The starting design is a nanobody directed at a phage protein from Bacillales, and it has no well-defined position on that target. Every structure and outcome described here comes from computer prediction, and none has been tested in the laboratory.

Target sequence: MRNKKLMEKVNDLGTQNLSTREHSTRVMIQIAIIMKAFGVKRDEINKPARDYEREITLSDDEIRKEFYSELKFLNRAKEKNDIDKIKEFKNGVHYFIDAVRFFNASLADEFETYVN

Starting nanobody: QVQLVESVGGLVQPGDSLRLSCAASGPHFERLSMAWFRQVPGKEREFVSHIDIFDDTKYADSVEGRFTISRDSAKRTVYLQMNTLAPEDTAAYYCAARRDLGVGYYKAGLYDSWGQGTLVTVSS

Modelled complex:
Amino acid sequence: MRNKKLMEKVNDLGTQNLSTREHSTRVMIQIAIIMKAFGVKRDEINKPARDYEREITLSDDEIRKEFYSELKFLNRAKEKNDIDKIKEFKNGVHYFIDAVRFFNASLADEFETYVN
Amino acid sequence: QVQLVESVGGLVQPGDSLRLSCAASGPHFERLSMAWFRQVPGKEREFVSHIDIFDDTKYADSVEGRFTISRDSAKRTVYLQMNTLAPEDTAAYYCAARRDLGVGYYKAGLYDSWGQGTLVTVSS
């Protein structure tokens, strides 16, 4: 992926209005997986981006491990029958999938099959 | 990683109460379990208390009934209310955090984020 396109996405997420807990949670989930997948460091954020081809640094299986970690929160909430946390963590899983779709639509489609 | 900052501790007398706080900054506070540990020089860090994302709490036997852990998610802060303090409670107190969802709450090695510690001295 072109580094300028990637850093535009990261910086746009970092400047979003965080006036609600749901907005803050969405931004934090999405920025975390995108930065981890491409090895983006905190000192690159909100700085001039060099134009080069940036390679993904996580394998599909490493991304799957991150996805299963998000599912674990939802599954624990279901075990506790905590209606509010079930809703919150289900939204978190969808935020994660939407972020993965930015750089790997096929893997995002796979993850969608786990959520109903 | 989450950054953790403990409140200033103190020097108190036996029987006194003291409340510690731990402010968290960084991502995913709502997905963190939080714990307090304490350490006397020359000894390993000792588990004190734990709170999970469902506000379920655990305590070391030595503090149960006297100490209370709580959380304020709006302030991103965890508290340790310490009542009926005794000289054996004298230690450096550390807050700790992790994403891990379940077991091993009493083992310091399972926590990946730590405060710098705050000293509590209970005089005799």

Residues are numbered sequentially along each chain, not by an antibody scheme. Each step makes several swaps in the baseline, the best design so far, so no outcome can be assigned to one swap alone.

## Step 1: positions 56 and 99

With arginine in place of Asp56 in CDR2 and lysine in place of Arg99 in CDR3, predicted binding is weaker. One swap reverses a charge and the other preserves one, but neither design has a reliable pose from which to explain the loss. The starting design remains the baseline.

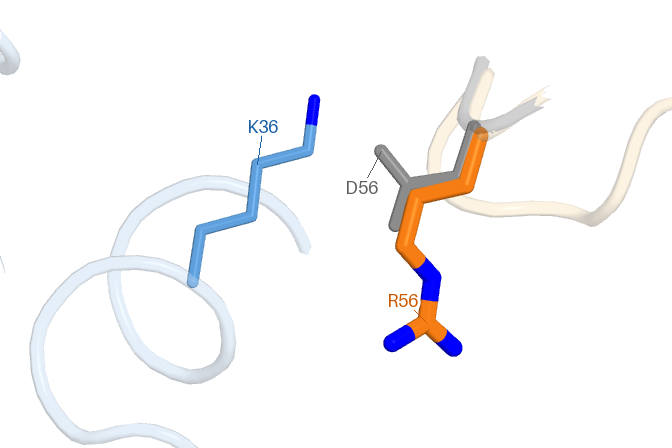
Arginine in place of Asp56 near target Lys36, with the old side chain gray, the new one orange and the target blue. In every panel, a dashed line is a polar contact in that particular model; the text counts only contacts that most of the models share.

## Step 2: positions 54, 99 and 101

Glutamate in place of Phe54 in CDR2, with isoleucine in place of Arg99 and valine in place of Leu101 in CDR3, weakens predicted binding. The nanobody loses an aromatic ring and becomes more negative. Its placement stays uncertain, and the swaps are dropped.

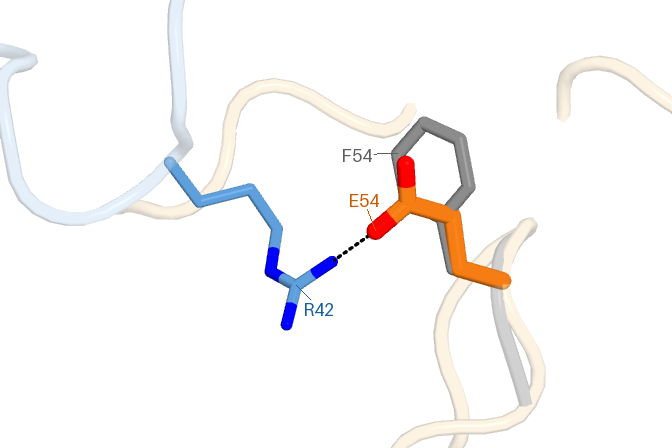
Glutamate in place of Phe54, shown with target Arg42.

## Step 3: positions 52, 53 and 102

This step puts tryptophan in place of Asp52 and glutamine in place of Ile53 in CDR2, and aspartate in place of Gly102 in CDR3. Predicted binding is weaker. The added bulk yields no dependable contacts to interpret, and the baseline stands.

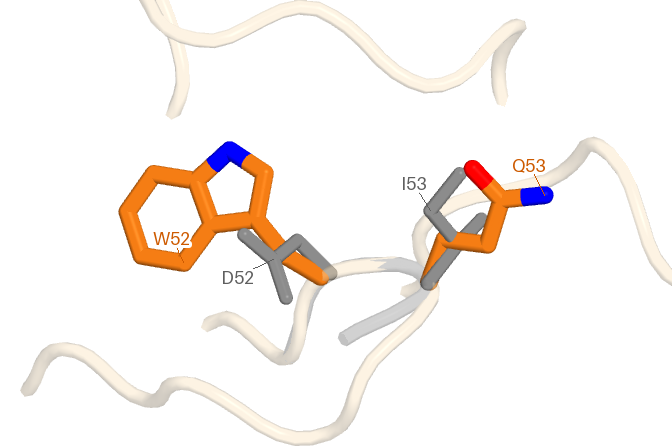
Glutamine in place of Ile53 and tryptophan in place of Asp52, with no target residue near enough to draw.

## Step 4: positions 31, 53 and 99

Lysine in place of Arg31 in CDR1, valine in place of Ile53 and histidine in place of Arg99 give weaker predicted binding. The first two swaps are conservative, while histidine is shorter than arginine and mostly uncharged. The nanobody still finds no settled position, and nothing is kept.

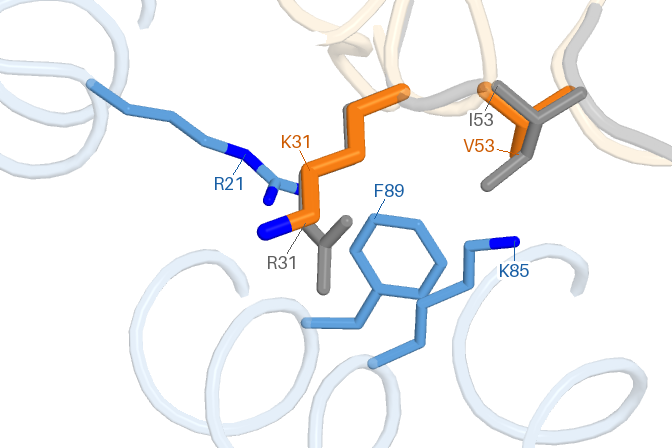
Lysine in place of Arg31 and valine in place of Ile53, with target Arg21, Lys85 and Phe89.

## Step 5: positions 54, 99 and 102

With leucine in place of Phe54, valine in place of Arg99 and proline in place of Gly102, predicted binding weakens. CDR3 becomes greasier and probably stiffer, but there is no trustworthy pose to show why that matters. The baseline is unchanged.

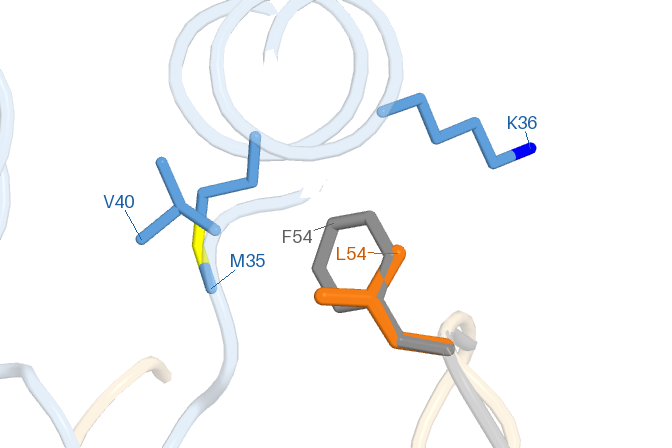
Leucine in place of Phe54, with target Met35, Lys36 and Val40.

## Step 6: positions 54 and 56

Tyrosine in place of Phe54 and glutamate in place of Asp56 leave predicted binding weaker. These CDR2 swaps add only a hydroxyl and a methylene group. The interface remains undefined, and both are discarded.

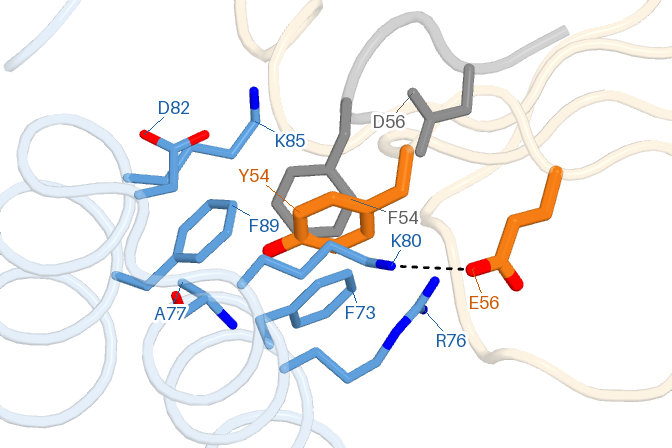
Tyrosine in place of Phe54 and glutamate in place of Asp56, with target residues including Phe73, Lys80 and Phe89.

## Step 7: positions 30 and 53

With aspartate in place of Glu30 in CDR1 and valine in place of Ile53, predicted binding is stronger. The nanobody now takes a defined position on a largely helical surface. Asp30 forms a salt bridge with target Arg21 and a hydrogen bond to target Thr25, though it also lies near the like charge of target Glu88. Val53 rests against target Phe73 and Phe89 and makes a backbone hydrogen bond with target Lys85.

Each side chain is one carbon smaller, which may ease the fit. Valine produced no stable pose in step 4, so its value appears to depend on the accompanying residues. This design becomes the baseline.

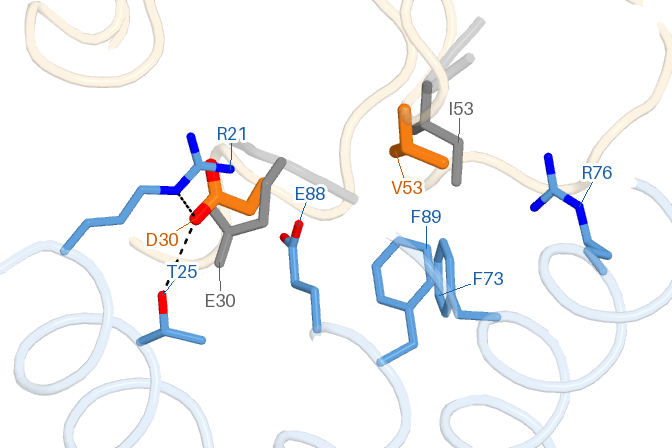
Valine in place of Ile53 and aspartate in place of Glu30, with target residues including Arg21, Thr25, Phe73 and Phe89.

## Step 8: positions 27, 54 and 56

Valine in place of Pro27 in CDR1, aspartate in place of Phe54 and threonine in place of Asp56 make predicted binding much weaker. The defined pose disappears. In the baseline, Pro27 only grazes target Met28 and Arg42, but Phe54 nestles among target Arg76, Ala77, Lys80, Lys85 and Phe89, and Asp56 pairs with that lysine at position 80.

The target's basic residues have long hydrocarbon stems, which probably suit a ring better than a small acid. Threonine, for its part, cannot form the salt bridge. The step 7 baseline stays.

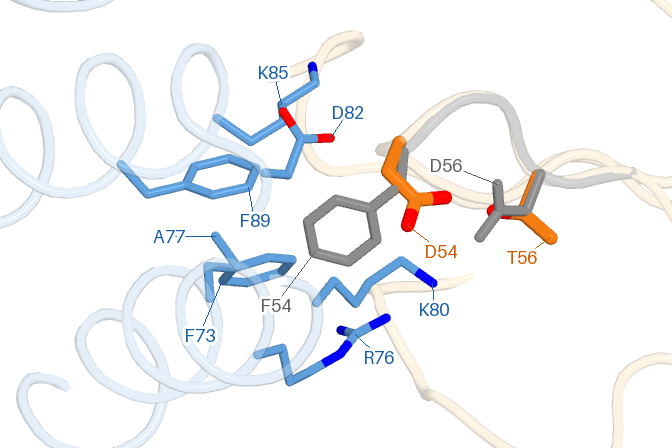
Aspartate in place of Phe54 and threonine in place of Asp56, with target residues including Arg76, Lys80 and Phe89.

## Step 9: positions 31, 100 and 102

The swaps are asparagine in place of Arg31 and, in CDR3, glutamate in place of Asp100 and alanine in place of Gly102. Predicted binding is far weaker, and no reliable pose survives. In the baseline, Arg31 forms a salt bridge with target Glu70 while lying against target Phe73 and Phe89, a double role for which asparagine lacks the charge and reach.

Asp100 touches target Phe73 and holds target Arg76 by a salt bridge and a backbone hydrogen bond, a geometry that a longer acid may disturb. Gly102 only brushes that arginine. None of the swaps is kept.

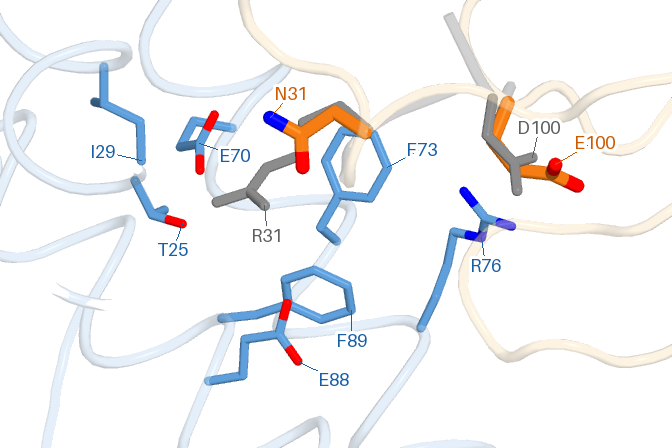
Asparagine in place of Arg31 and glutamate in place of Asp100, with target residues including Glu70, Phe73 and Arg76.

## Step 10: positions 27 and 101

Glycine in place of Pro27 and proline in place of Leu101 strengthen predicted binding. Leu101 hardly reaches target Arg76, whereas Pro101 sits against target Lys72, Phe73 and Arg76. Gly27 retains only a glancing contact with target Met28, but neighbouring His28 now packs against target Thr25 and Met28, and Arg31 gains a salt bridge to target Glu88.

In exchange, Asp30 loses its hydrogen bond to target Thr25, and Asp100 loses its packing on target Phe73 and its backbone bond with target Arg76. A more flexible CDR1 and a stiffer CDR3 may let the loops settle better overall. Both swaps join the baseline.

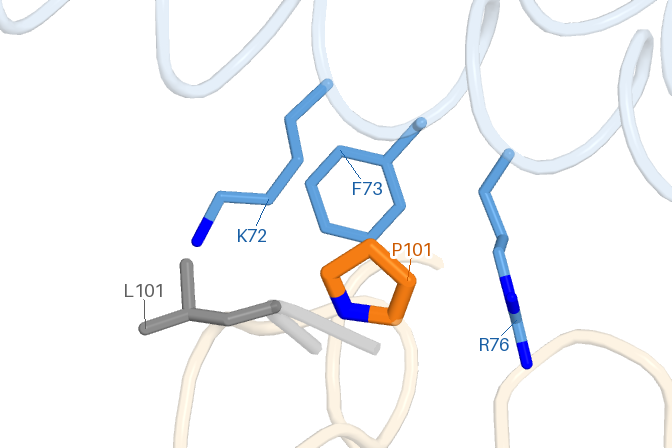
Proline in place of Leu101, with target Lys72, Phe73 and Arg76.

## Step 11: positions 30, 31 and 54

With serine in place of Asp30, phenylalanine in place of Arg31 and histidine in place of Phe54, predicted binding is much weaker. The nanobody no longer docks consistently. Serine cannot keep the salt bridge to target Arg21, nor phenylalanine those to target Glu70 and Glu88. Histidine offers a smaller, more polar ring to the patch around target Phe89. Any of these could contribute, and the step 10 baseline is retained.

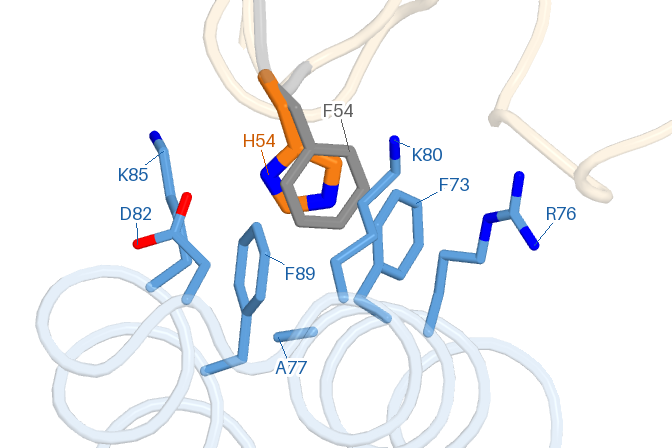
Histidine in place of Phe54, with target residues including Arg76, Ala77, Lys80, Lys85 and Phe89.

## Step 12: positions 26, 30 and 110

This step places glutamine in place of Gly26 in CDR1, asparagine in place of Asp30 and lysine in place of Leu110 in CDR3. Predicted binding is stronger. Gln26 reaches target Arg42, where glycine had no lasting contact. Asn30 trades the salt bridge with target Arg21 for a hydrogen bond and packing, and removes the like charge beside target Glu88. A neutral amide plausibly suits a site flanked by both charges. Position 110 stays out of steady contact, so its role is unexplained.

Framework Ser73 of the nanobody gains a hydrogen bond to target Arg21. Asp100 recovers its packing on target Phe73 and backbone bond with target Arg76, but loses a salt bridge to target Lys72, while Pro101 eases away from target Lys72 and Phe73. All three swaps are carried forward.

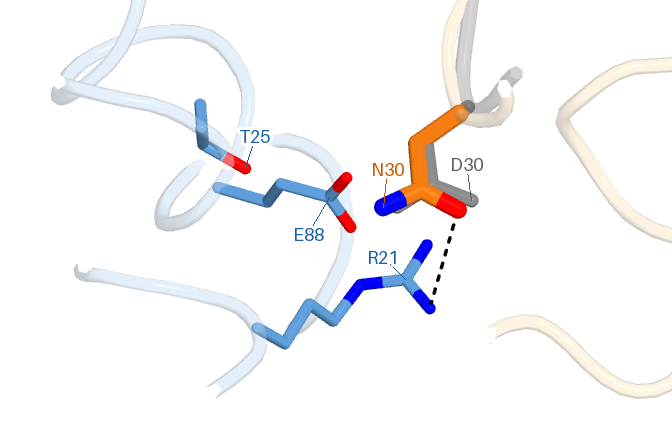
Asparagine in place of Asp30, with target Arg21, Thr25 and Glu88.

## Step 13: positions 30, 31 and 100

Alanine in place of Asn30, glutamate in place of Arg31 and glutamate in place of Asp100 leave predicted binding far weaker. The pose is lost. Alanine's side chain cannot hydrogen bond to target Arg21, and Glu31 would bring a negative charge to target Glu70 and Glu88, a likely source of repulsion. As in step 9, the longer acid at 100 accompanies the loss of Arg31, so its own effect is unclear. The step 12 baseline holds.

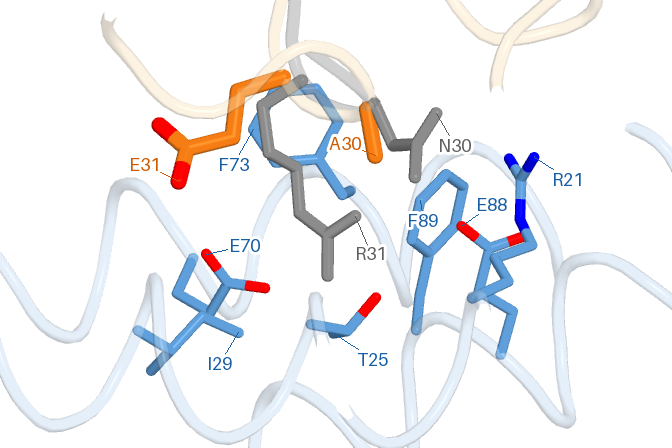
Glutamate in place of Arg31 and alanine in place of Asn30, with target residues including Arg21, Glu70 and Glu88.

## Step 14: positions 27, 28 and 30

With leucine in place of Gly27, tyrosine in place of His28 and tyrosine in place of Asn30, all in CDR1, predicted binding weakens sharply. Leu27 only skims target Met28 and Arg42. His28 covers target Thr25, Met28 and Ile29, whereas Tyr28 meets target Ala32. Tyr30 takes over target Met28 and Ile29, giving up the hydrogen bond to target Arg21.

The Ser73 bond to that arginine also goes, as does the Arg31 salt bridge to target Glu88. The added bulk appears to shift the loop away from its polar partners, and the swaps are dropped.

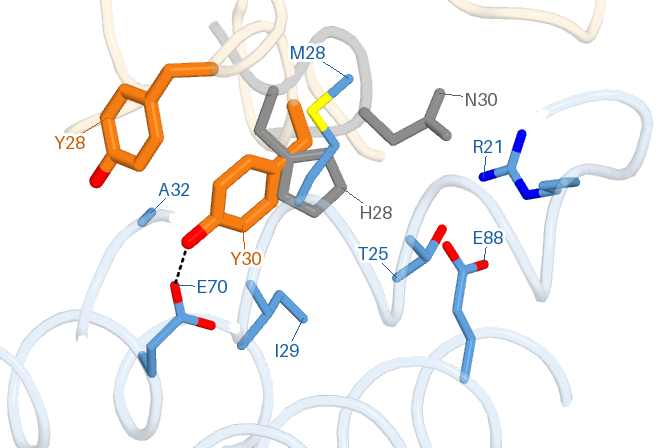
Tyrosine in place of both Asn30 and His28, with target residues including Arg21, Met28, Ile29 and Ala32.

## Step 15: positions 28, 99 and 100

Methionine in place of His28, serine in place of Arg99 and lysine in place of Asp100 give much weaker predicted binding. The methionine still packs on target Met28 and Ile29 but misses target Thr25. Arg99 supplies a hydrogen bond to target Ser69, a salt bridge to target Glu70 and packing on target Phe73, of which serine keeps only a faint touch on the ring. Lys100 leaves target Arg76 and pairs with target Glu66, near the like charge of target Lys36.

Pro101 regains packing on target Lys72 and Phe73. However, Arg31 loses target Glu88, Val53 and Ser73 lose their hydrogen bonds, and the nanobody's Arg71 approaches the like charge of target Lys85. These scattered changes suggest that the whole interface shifts. The baseline is unchanged.

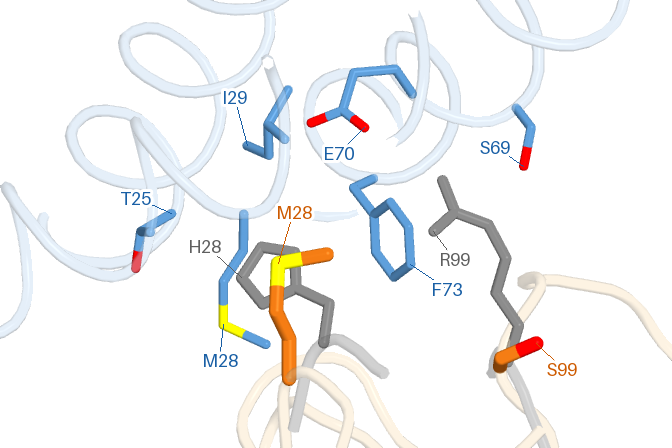
Methionine in place of His28 and serine in place of Arg99, with target residues including Thr25, Ser69, Glu70 and Phe73.

## Step 16: positions 54 and 101

With tyrosine in place of Phe54 and lysine in place of Pro101, predicted binding is far weaker. Tyr54 keeps the phenylalanine's packing partners and adds a hydrogen bond to the backbone of target Phe73. Lys101 just grazes target Arg76, where proline grazes both that residue and target Lys72.

The contacts do not explain so large a loss. Burying a hydroxyl, loosening CDR3 or adding positive charge near basic target residues may be costly. Neither swap is kept.

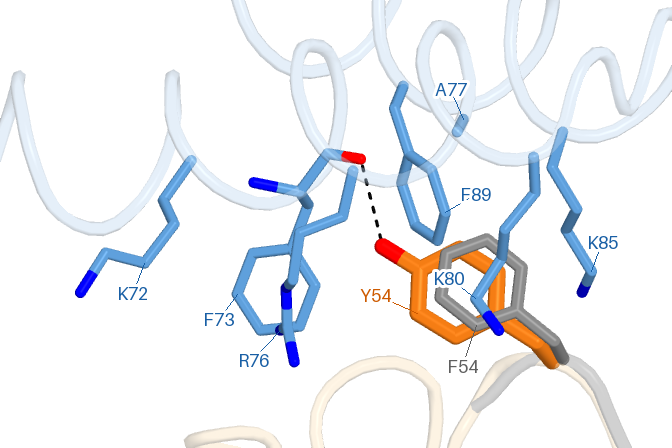
Tyrosine in place of Phe54, with target residues including Phe73, Arg76, Lys80 and Phe89.

## Step 17: positions 56 and 100

Glutamate in place of Asp56 and leucine in place of Asp100 make predicted binding much weaker. The nanobody loses its defined position. Leucine cannot replace the salt bridge to target Arg76, and glutamate, although still acidic, may be too long to pair with target Lys80 as aspartate does. The baseline stands.

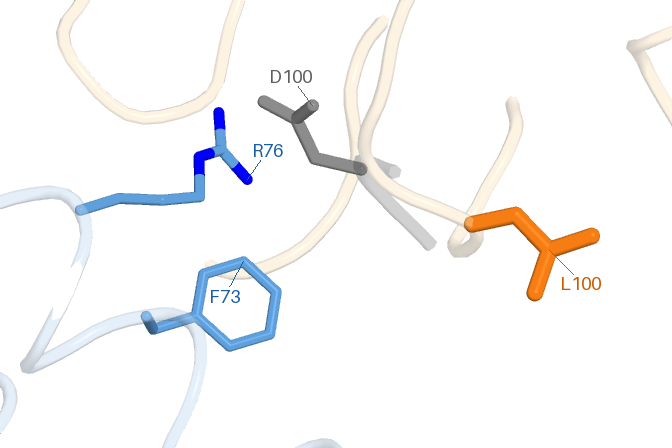
Leucine in place of Asp100, with target Phe73 and Arg76.

## The resulting design

The best design is the step 12 baseline, which differs from the start at Gln26, Gly27, Asn30, Val53, Pro101 and Lys110. Its predicted binding is far stronger, and its interface is modelled with confidence.

Final nanobody: QVQLVESVGGLVQPGDSLRLSCAASQGHFNRLSMAWFRQVPGKEREFVSHIDVFDDTKYADSVEGRFTISRDSAKRTVYLQMNTLAPEDTAAYYCAARRDPGVGYYKAGKYDSWGQGTLVTVSS

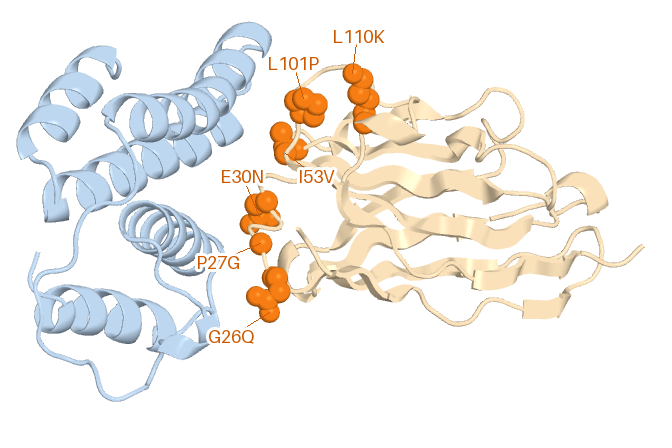
The whole final complex, with the target pale blue, the nanobody pale orange and side chains that differ from the start as orange spheres.

## What the predictions favor on this target

The site is an aromatic patch, target Phe73 and Phe89, ringed by charges. The predictions favor a compact hydrophobic residue at nanobody position 53 and phenylalanine at 54 to cover it and the adjoining side chains. They favor arginines at 31 and 99, which lie against the patch while pairing with target Glu70 and, for Arg31, target Glu88. Aspartates at 56 and 100 meet target Lys80 and Arg76.

At the edge, a small neutral amide at 30 and framework Ser73 hydrogen bond to target Arg21, His28 covers target Thr25, Met28 and Ile29, and Gln26 reaches target Arg42. Gly27 and Pro101 may help mainly through loop shape.

The predictions argue against bulky residues across positions 27, 28 and 30, and against removing or reversing the paired charges. Even close substitutes, such as tyrosine at 54 or glutamate at 56 or 100, appear only in designs with weaker predicted binding, although each is tested only alongside other swaps.